The target is the YchJ-like middle NTF2-like domain-containing protein from Pseudomonadota.

Target sequence: MSLAHCCGPLHGGEAAPDAERLMRSRYSAFVLGNVPYLLATWHRSQRPAELTLEAGAKWLGLDIRQHRVTGADTAEVEFVARFRVGGKAVRQHERSRFVRDDGRWFYVDGDVL

Starting minibinder: MEITLSQLYFRIRAMLRDADKYSIEELEYMIRIAEEELAEYRERRRENNGKGSSDDNQRRFMMKQMLYLLLSQLDEKKNQ

Folding the sequences together gives this model.
């Protein structure tokens, strides 16, 4: 499934059906530089005031390690994302927390692993 | 002592440029400092009913990005 098929409707405003789909859509938004989407899907309690993405980042892959439903409106997704920016390879291993609020999933925060 | 957000941004960009110049020991020190700062933001959030201030949320995001870069560089040096 291409990024356009997996995530285009979500970037256009359609609600993600679960936390894992939201997490994948946010990964593709980072790849595409879609800052408005990243901020809009960040829960207000932890949302940064602004977001500046490094230009020229090349995303190398995303590996979902675990998706846990932790409550009726809460979930965790553990993943490893790999990318290259500024000539440096970066490995981001995180266990991210998500909440559903008014029928929509939001990213809250995550633990660096 | 907290630096300004502008100073923190410039430090991240400098790290992206120069991270390969730091020794394993220097990277480990920078990682420990970043982890301590993240712990401070978490405690301030706990004291504010789980809600971060706009400034703390921004600093926390930037510090997490620095930590991922530092950890990646450390891993690369240890596996050479």
């Amino acid at each position: 499934m291409s990024l356009a098929h997996c995530c285009g409707p979500l970037h256009g405003g359609e609600a993600a059906p679960d936390a894992e789909r939201l997490m994948r859509s946010r990964y593709s938004a980072f790849v595409l530089g879609n800052v408005p989407y990243l901020l809009a899907t960040w829960h207000r309690s932890q949302r940064p005031a602004e977001l500046t993405l490094e230009a020229g980042a090349k995303w190398l892959g995303l590996d979902i390690r675990q998706h846990r439903v932790t409550g009726a409106d809460t979930a965790e997704v553990e993943f490893v994302a790999r990318f290259r920016v500024g000539g440096k390879a970066v490995r981001q291993h995180e266990r991210s927390r998500f909440v559903r609020d008014d029928g929509r999933w939001f990213y809250v925060d995550g633990d660096v692993l | 002592m907290e630096i300004t957000l502008s100073q923190l941004y410039f430090r991240i960009r400098a790290m992206l440029r120069d991270a390969d110049k730091y020794s394993i020991e220097e990277l480990e020190y920078m990682i420990r400092i970043a982890e301590e700062e993240l712990a401070e933001y978490r405690e301030r959030r706990r004291e504010n009913n789980g809600k971060g201030s706009s400034d703390d949320n921004q600093r926390r995001f930037m510090m997490k990005q620095m930590l991922y870069l530092l950890l990646s560089q450390l891993d690369e040096k240890k596996n050479q």

All structures and binding effects described here are model predictions, not laboratory measurements.

Round 1 makes the binder swaps L16A/F61Q/S72E, and predicted affinity is much lower. A16 loses leucine's packing against target E54 and V85, while E72 gives up serine's hydrogen bond to the target R91 backbone. In the third helix, F61 lies against target W42 and L51, but polar Q61 keeps only W42. Lost hydrophobic contact plausibly contributes, though the swaps cannot be separated.

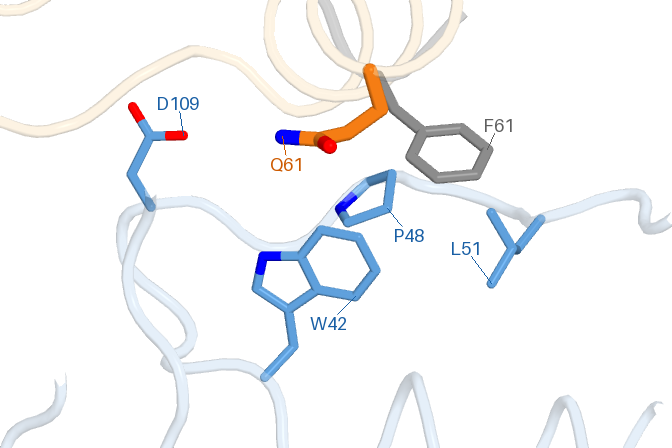
F61Q, old side chain gray and new orange, with target W42, P48, L51 and D109 in blue. In every panel, a dashed line is a polar contact in that particular model; the description keeps to bonds found in a majority of the models.

Round 2, R45A/K64N, is a large predicted loss, with no reliable binding pose. In the starting design, binder R45 pairs with target D109. Binder K64 forms a salt bridge with target E94, hydrogen bonds to Y107 and the G110 backbone, and rests against V112. Removing both positive charges probably leaves this acidic patch without enough support.

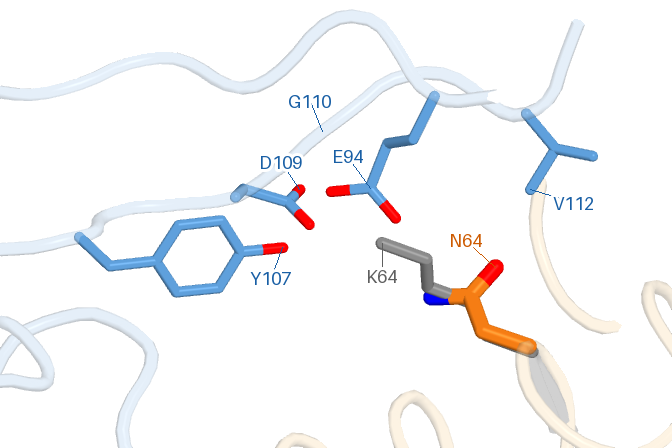
K64N laid onto the earlier pose, with target E94, Y107, D109, G110 and V112.

With F61Y/K64I in round 3, the modelled interaction gets much weaker. Y61 preserves the packing on target W42 and L51, whereas I64 only grazes V112. Isoleucine cannot replace lysine's salt bridge or side-chain hydrogen bonds, making it the likelier culprit.

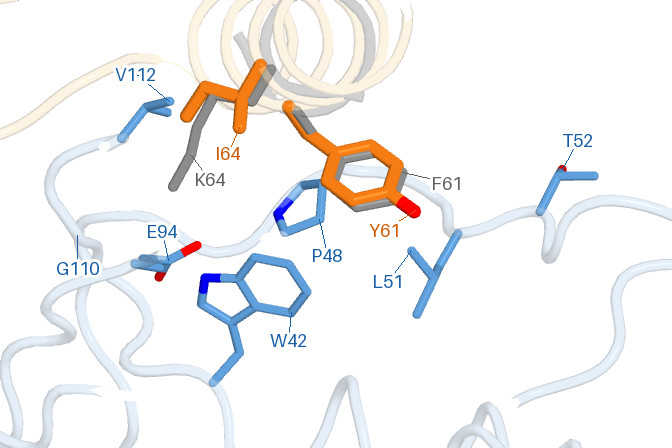
F61Y/K64I with target W42, L51, E94 and V112.

Round 4 tries R13H/A19K/K64D, which the calculation strongly disfavors. The model cannot place this binder with confidence. I would suspect repulsion between binder D64 and target E94 and D109, although R13H also removes the arginine that pairs with target E54.

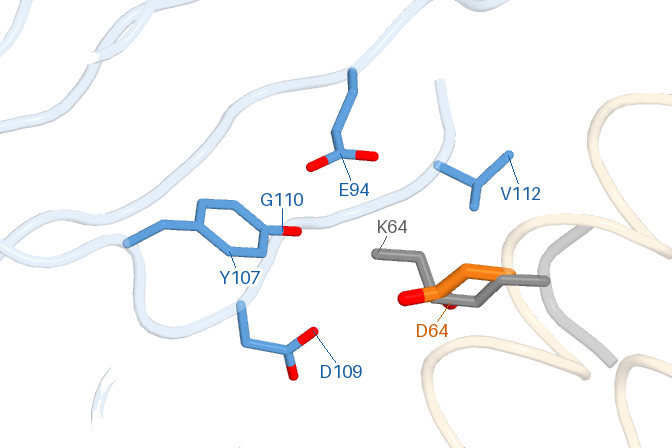
K64D laid onto the earlier pose, with target E94, Y107 and D109.

N57L/R60N, in round 5, is predicted to be tolerated, with no real change. L57 still lies against target Q46 and R47 but loses the hydrogen bond to the R47 backbone, and N60 drops the salt bridge to target D109. Both interactions look dispensable here, so the starting sequence remains the best design so far.

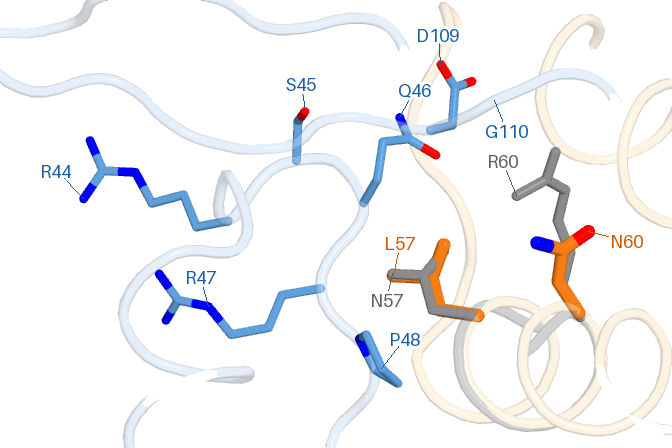
N57L/R60N with target Q46, R47, P48 and D109.

Round 6 brings Y9F/A19P/L71P and a predicted loss. F9 loses tyrosine's contact with target T52. Binder positions 19 and 71 only brush the target to begin with, but both sit in helices, where proline interrupts backbone hydrogen bonding. The cost may therefore lie in the binder's own fold.

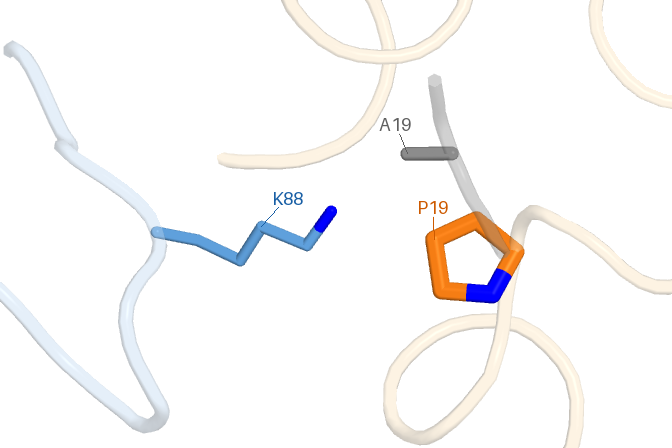
A19P beside target K88.

For A19S/N57L/Y68N in round 7, predicted affinity is far lower. The contacts explain little: N68 retains tyrosine's packing on target Q92 and V112 and its hydrogen bond to E94. Since N57L was part of a tolerated pair, I would suspect the lost aromatic surface at binder position 68, but that is an inference.

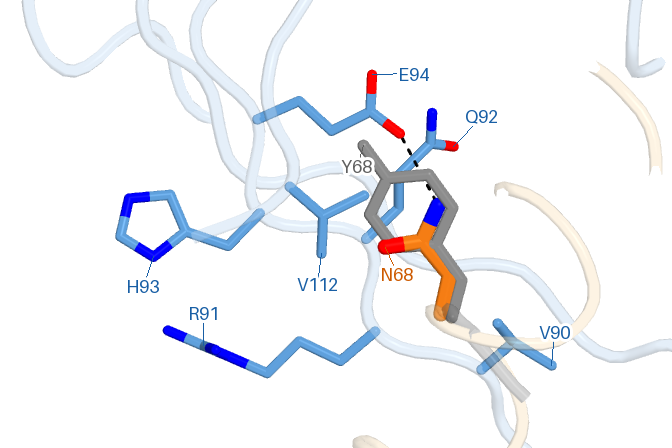
Y68N with target Q92, E94 and V112.

Round 8, A19G/N57K/R60N, leaves the modelled interaction about as strong as before. K57 hydrogen bonds to the backbone of target R44 and S45 and keeps the packing along that loop, while N60 again lets go of D109. Binder position 57 seems to accept quite different chemistries. These swaps are not kept.

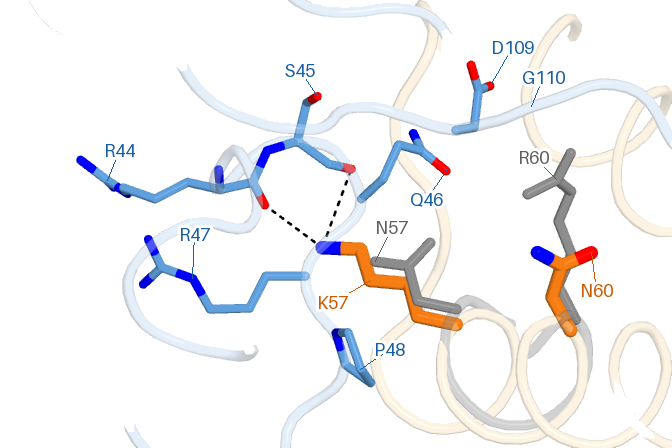
N57K/R60N with target R44, S45, Q46, R47, P48 and D109.

D20Q/K64A is predicted to be very damaging in round 9. Q20 loses contact with target K88, and A64 has none of lysine's polar interactions. The contact between binder D20 and target K88 also disappeared in both neutral rounds, which points to the missing lysine as the main cost.

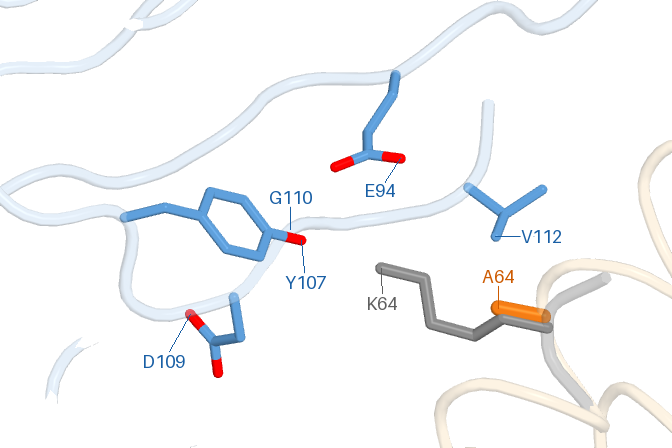
K64A with target E94, Y107, G110 and V112.

Round 10 combines R45L/F61N/K64E for a large predicted loss, and no dependable pose emerges. The swaps remove a partner of target D109, the ring against W42 and L51, and the positive charge facing E94. Glutamate would probably be repelled there, but any of these changes could contribute.

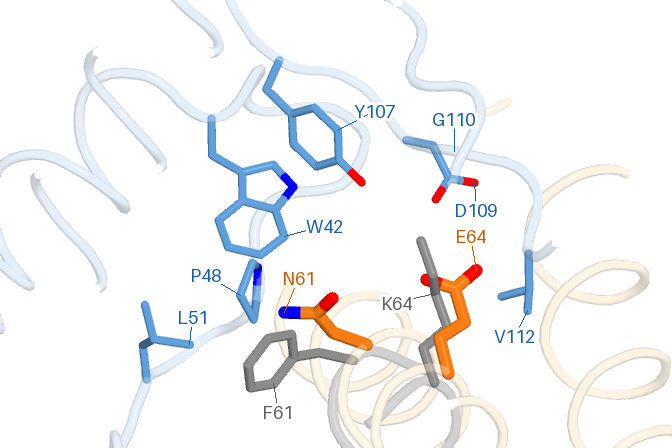
F61N/K64E laid onto the earlier pose, with target W42, L51, Y107 and D109.

In round 11, R17Y/Q58I produces no appreciable predicted change. Binder position 17 is at the fringe of the interface with either residue, and I58 lies against target P48 and E50 just as glutamine does. Extra hydrophobicity apparently buys nothing here, and the starting design stays.

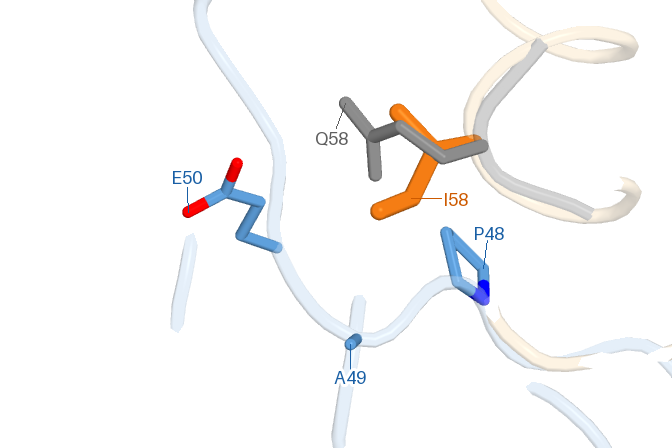
Q58I with target P48, A49 and E50.

Round 12 tests G50A/S54N/L67V, and the modelled interaction gets weaker. N54 gains packing and a backbone hydrogen bond with target A49. However, the binder's loop loses the backbone bond from position 50 to target Q46, and the shorter V67 scarcely reaches target V112. Those losses may outweigh the new contact.

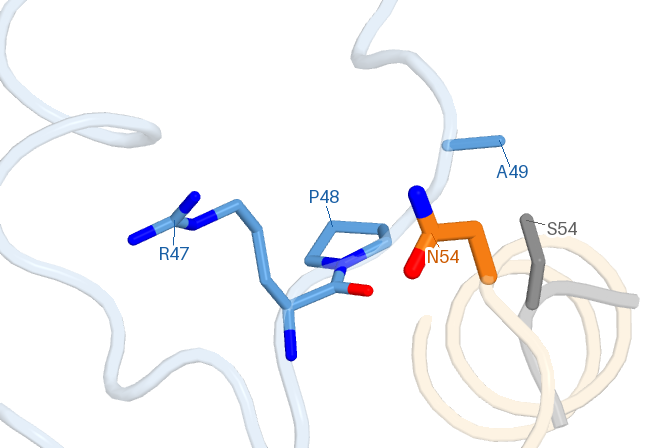
S54N with target R47, P48 and A49.

Round 13, Y9R/F61Y/Y68W, gives a predicted gain. R9 trades packing on target T52 for a salt bridge with E50, and Y61 stays against W42 and L51. W68 loses tyrosine's hydrogen bond to target E94 but spreads its larger ring across Q92, E94 and V112. Both charge pairing and broader packing could help, and neither is isolated. This becomes the best design so far.

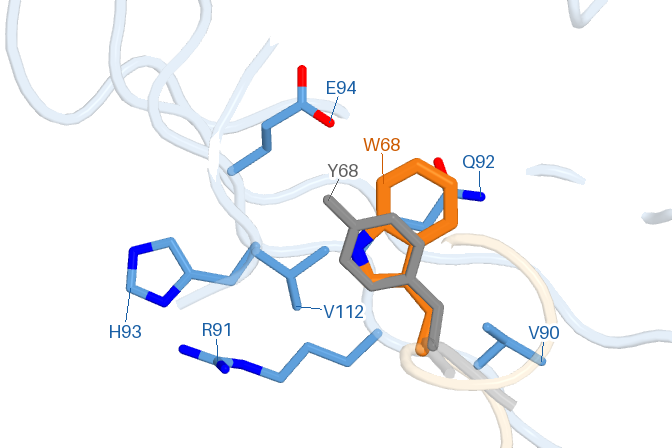
Y68W with target Q92, E94 and V112.

On that new background, round 14 makes R42K/N57I/K64R, and predicted affinity is much lower. R64 keeps the salt bridge to target E94 and the bond to Y107 but misses the G110 backbone. I57 loses hold of target R47, and K42 loses only a marginal contact with D111. Keeping the charge at binder position 64 may not be enough, though the other swaps could share the blame.

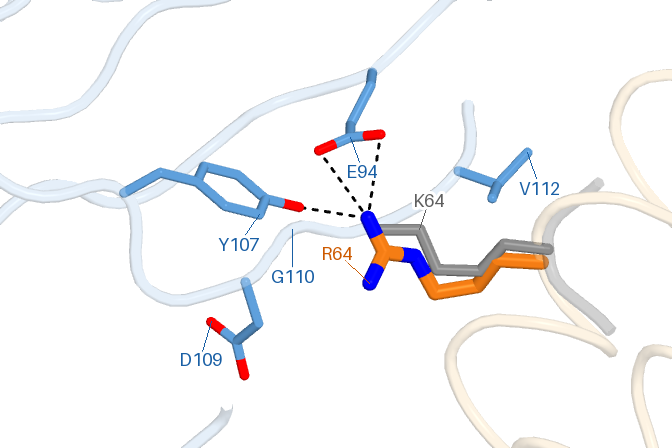
K64R with target E94, Y107, G110 and V112.

R13Q/K64R, in round 15, is disfavored by the calculation. R64 again pairs with target E94, this time keeping the G110 bond and missing Y107. Binder R13 has no stable target contact in the best design so far, so arginine at 64 is the stronger suspect. Its broad, flat tip may fit less well than lysine's compact amine.

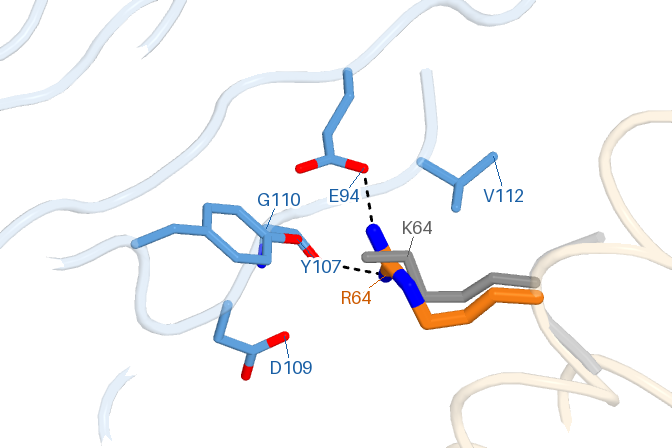
K64R with target E94, Y107, G110 and V112.

Round 16 tries R42Y/L69F, and predicted affinity is lower. Y42 only skims target D109 and G110, while F69 adds K88 to leucine's contact with V90. Meanwhile, binder L16 and D20 lose their contacts with target K88, so the larger ring may be displacing the first helix.

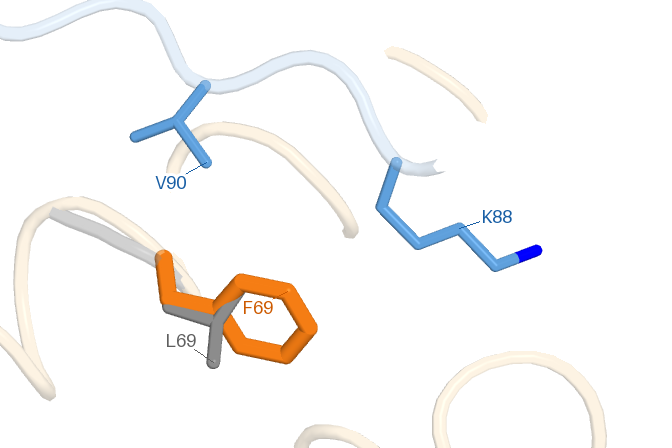
L69F with target K88 and V90.

In round 17, S54D/R60N is predicted to be advantageous. D54 gives up contact with target A49, and N60 loses the salt bridge to D109 but also removes a positive charge near target R97. Binder Y61 gains packing on target P48. Relief of repulsion may help, but R60N appeared in two neutral rounds, so S54D or the new background could matter. Both swaps join the best design so far.

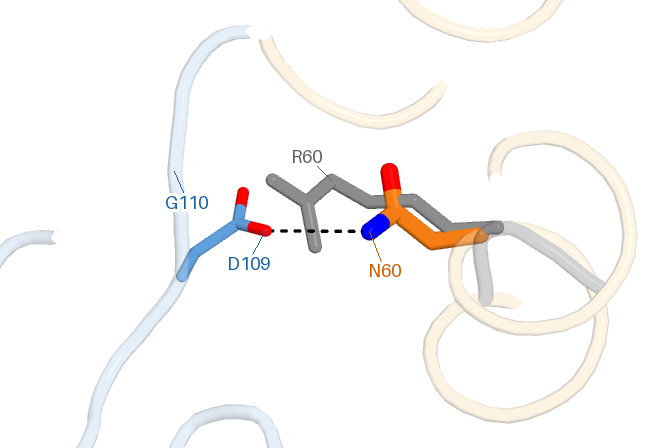
R60N with target D109 and G110.

Round 18, E35R/K64R/M66L, results in a predicted loss. R35 gains a hydrogen bond to the target V112 backbone, and binder position 66 stays off the interface. Lysine at 64 now bridges both target E94 and D109, whereas R64 keeps E94 and loses D109 and the G110 backbone. Once again, arginine reproduces only part of lysine's network, a likely reason for the drop.

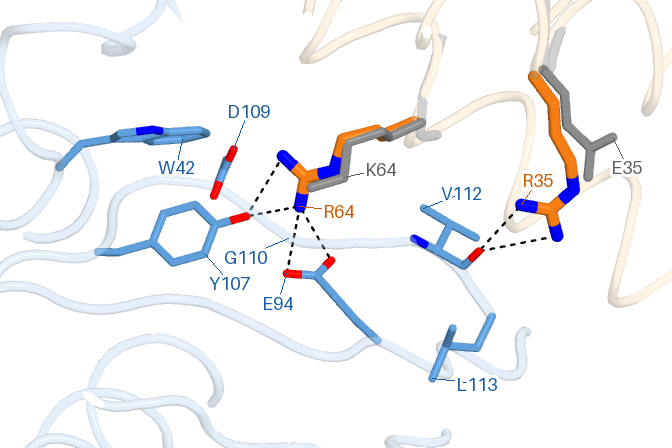
K64R/E35R with target E94, Y107, D109, G110 and V112.

The best design overall comes from round 17 and carries Y9R/S54D/R60N/F61Y/Y68W. It has a confidently modelled interface and a large predicted gain over the start.

Final sequence: MEITLSQLRFRIRAMLRDADKYSIEELEYMIRIAEEELAEYRERRRENNGKGSDDDNQRNYMMKQMLWLLLSQLDEKKNQ

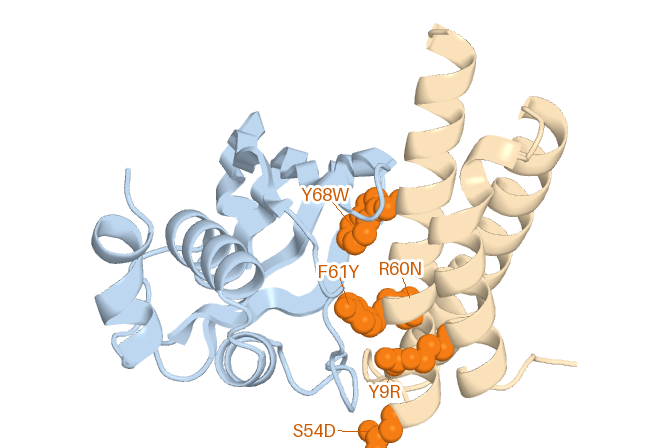
The final complex, target pale blue and binder pale orange, with side chains that differ from the start as orange spheres.

For this target, the predictions most consistently favor lysine at binder position 64, where it meets target E94, D109, Y107 and the G110 backbone. Every variant replacing it fares worse, even with arginine, although each carries other swaps too. They also favor aromatic rings on either side: phenylalanine or tyrosine at binder 61 against target W42 and L51, and a large ring at binder 68 over target Q92, E94 and V112, with tryptophan in the best design.

Around that core, the favored design keeps binder R45 paired with target D109, L67 against target V112, L69 against target V90, and L16 and D20 beside target K88. Binder positions 57 and 58 look more permissive, and position 60 does not need a positive charge. The calculations argue against neutral or acidic residues at binder 64, small polar replacements for the aromatics, and prolines within the helices.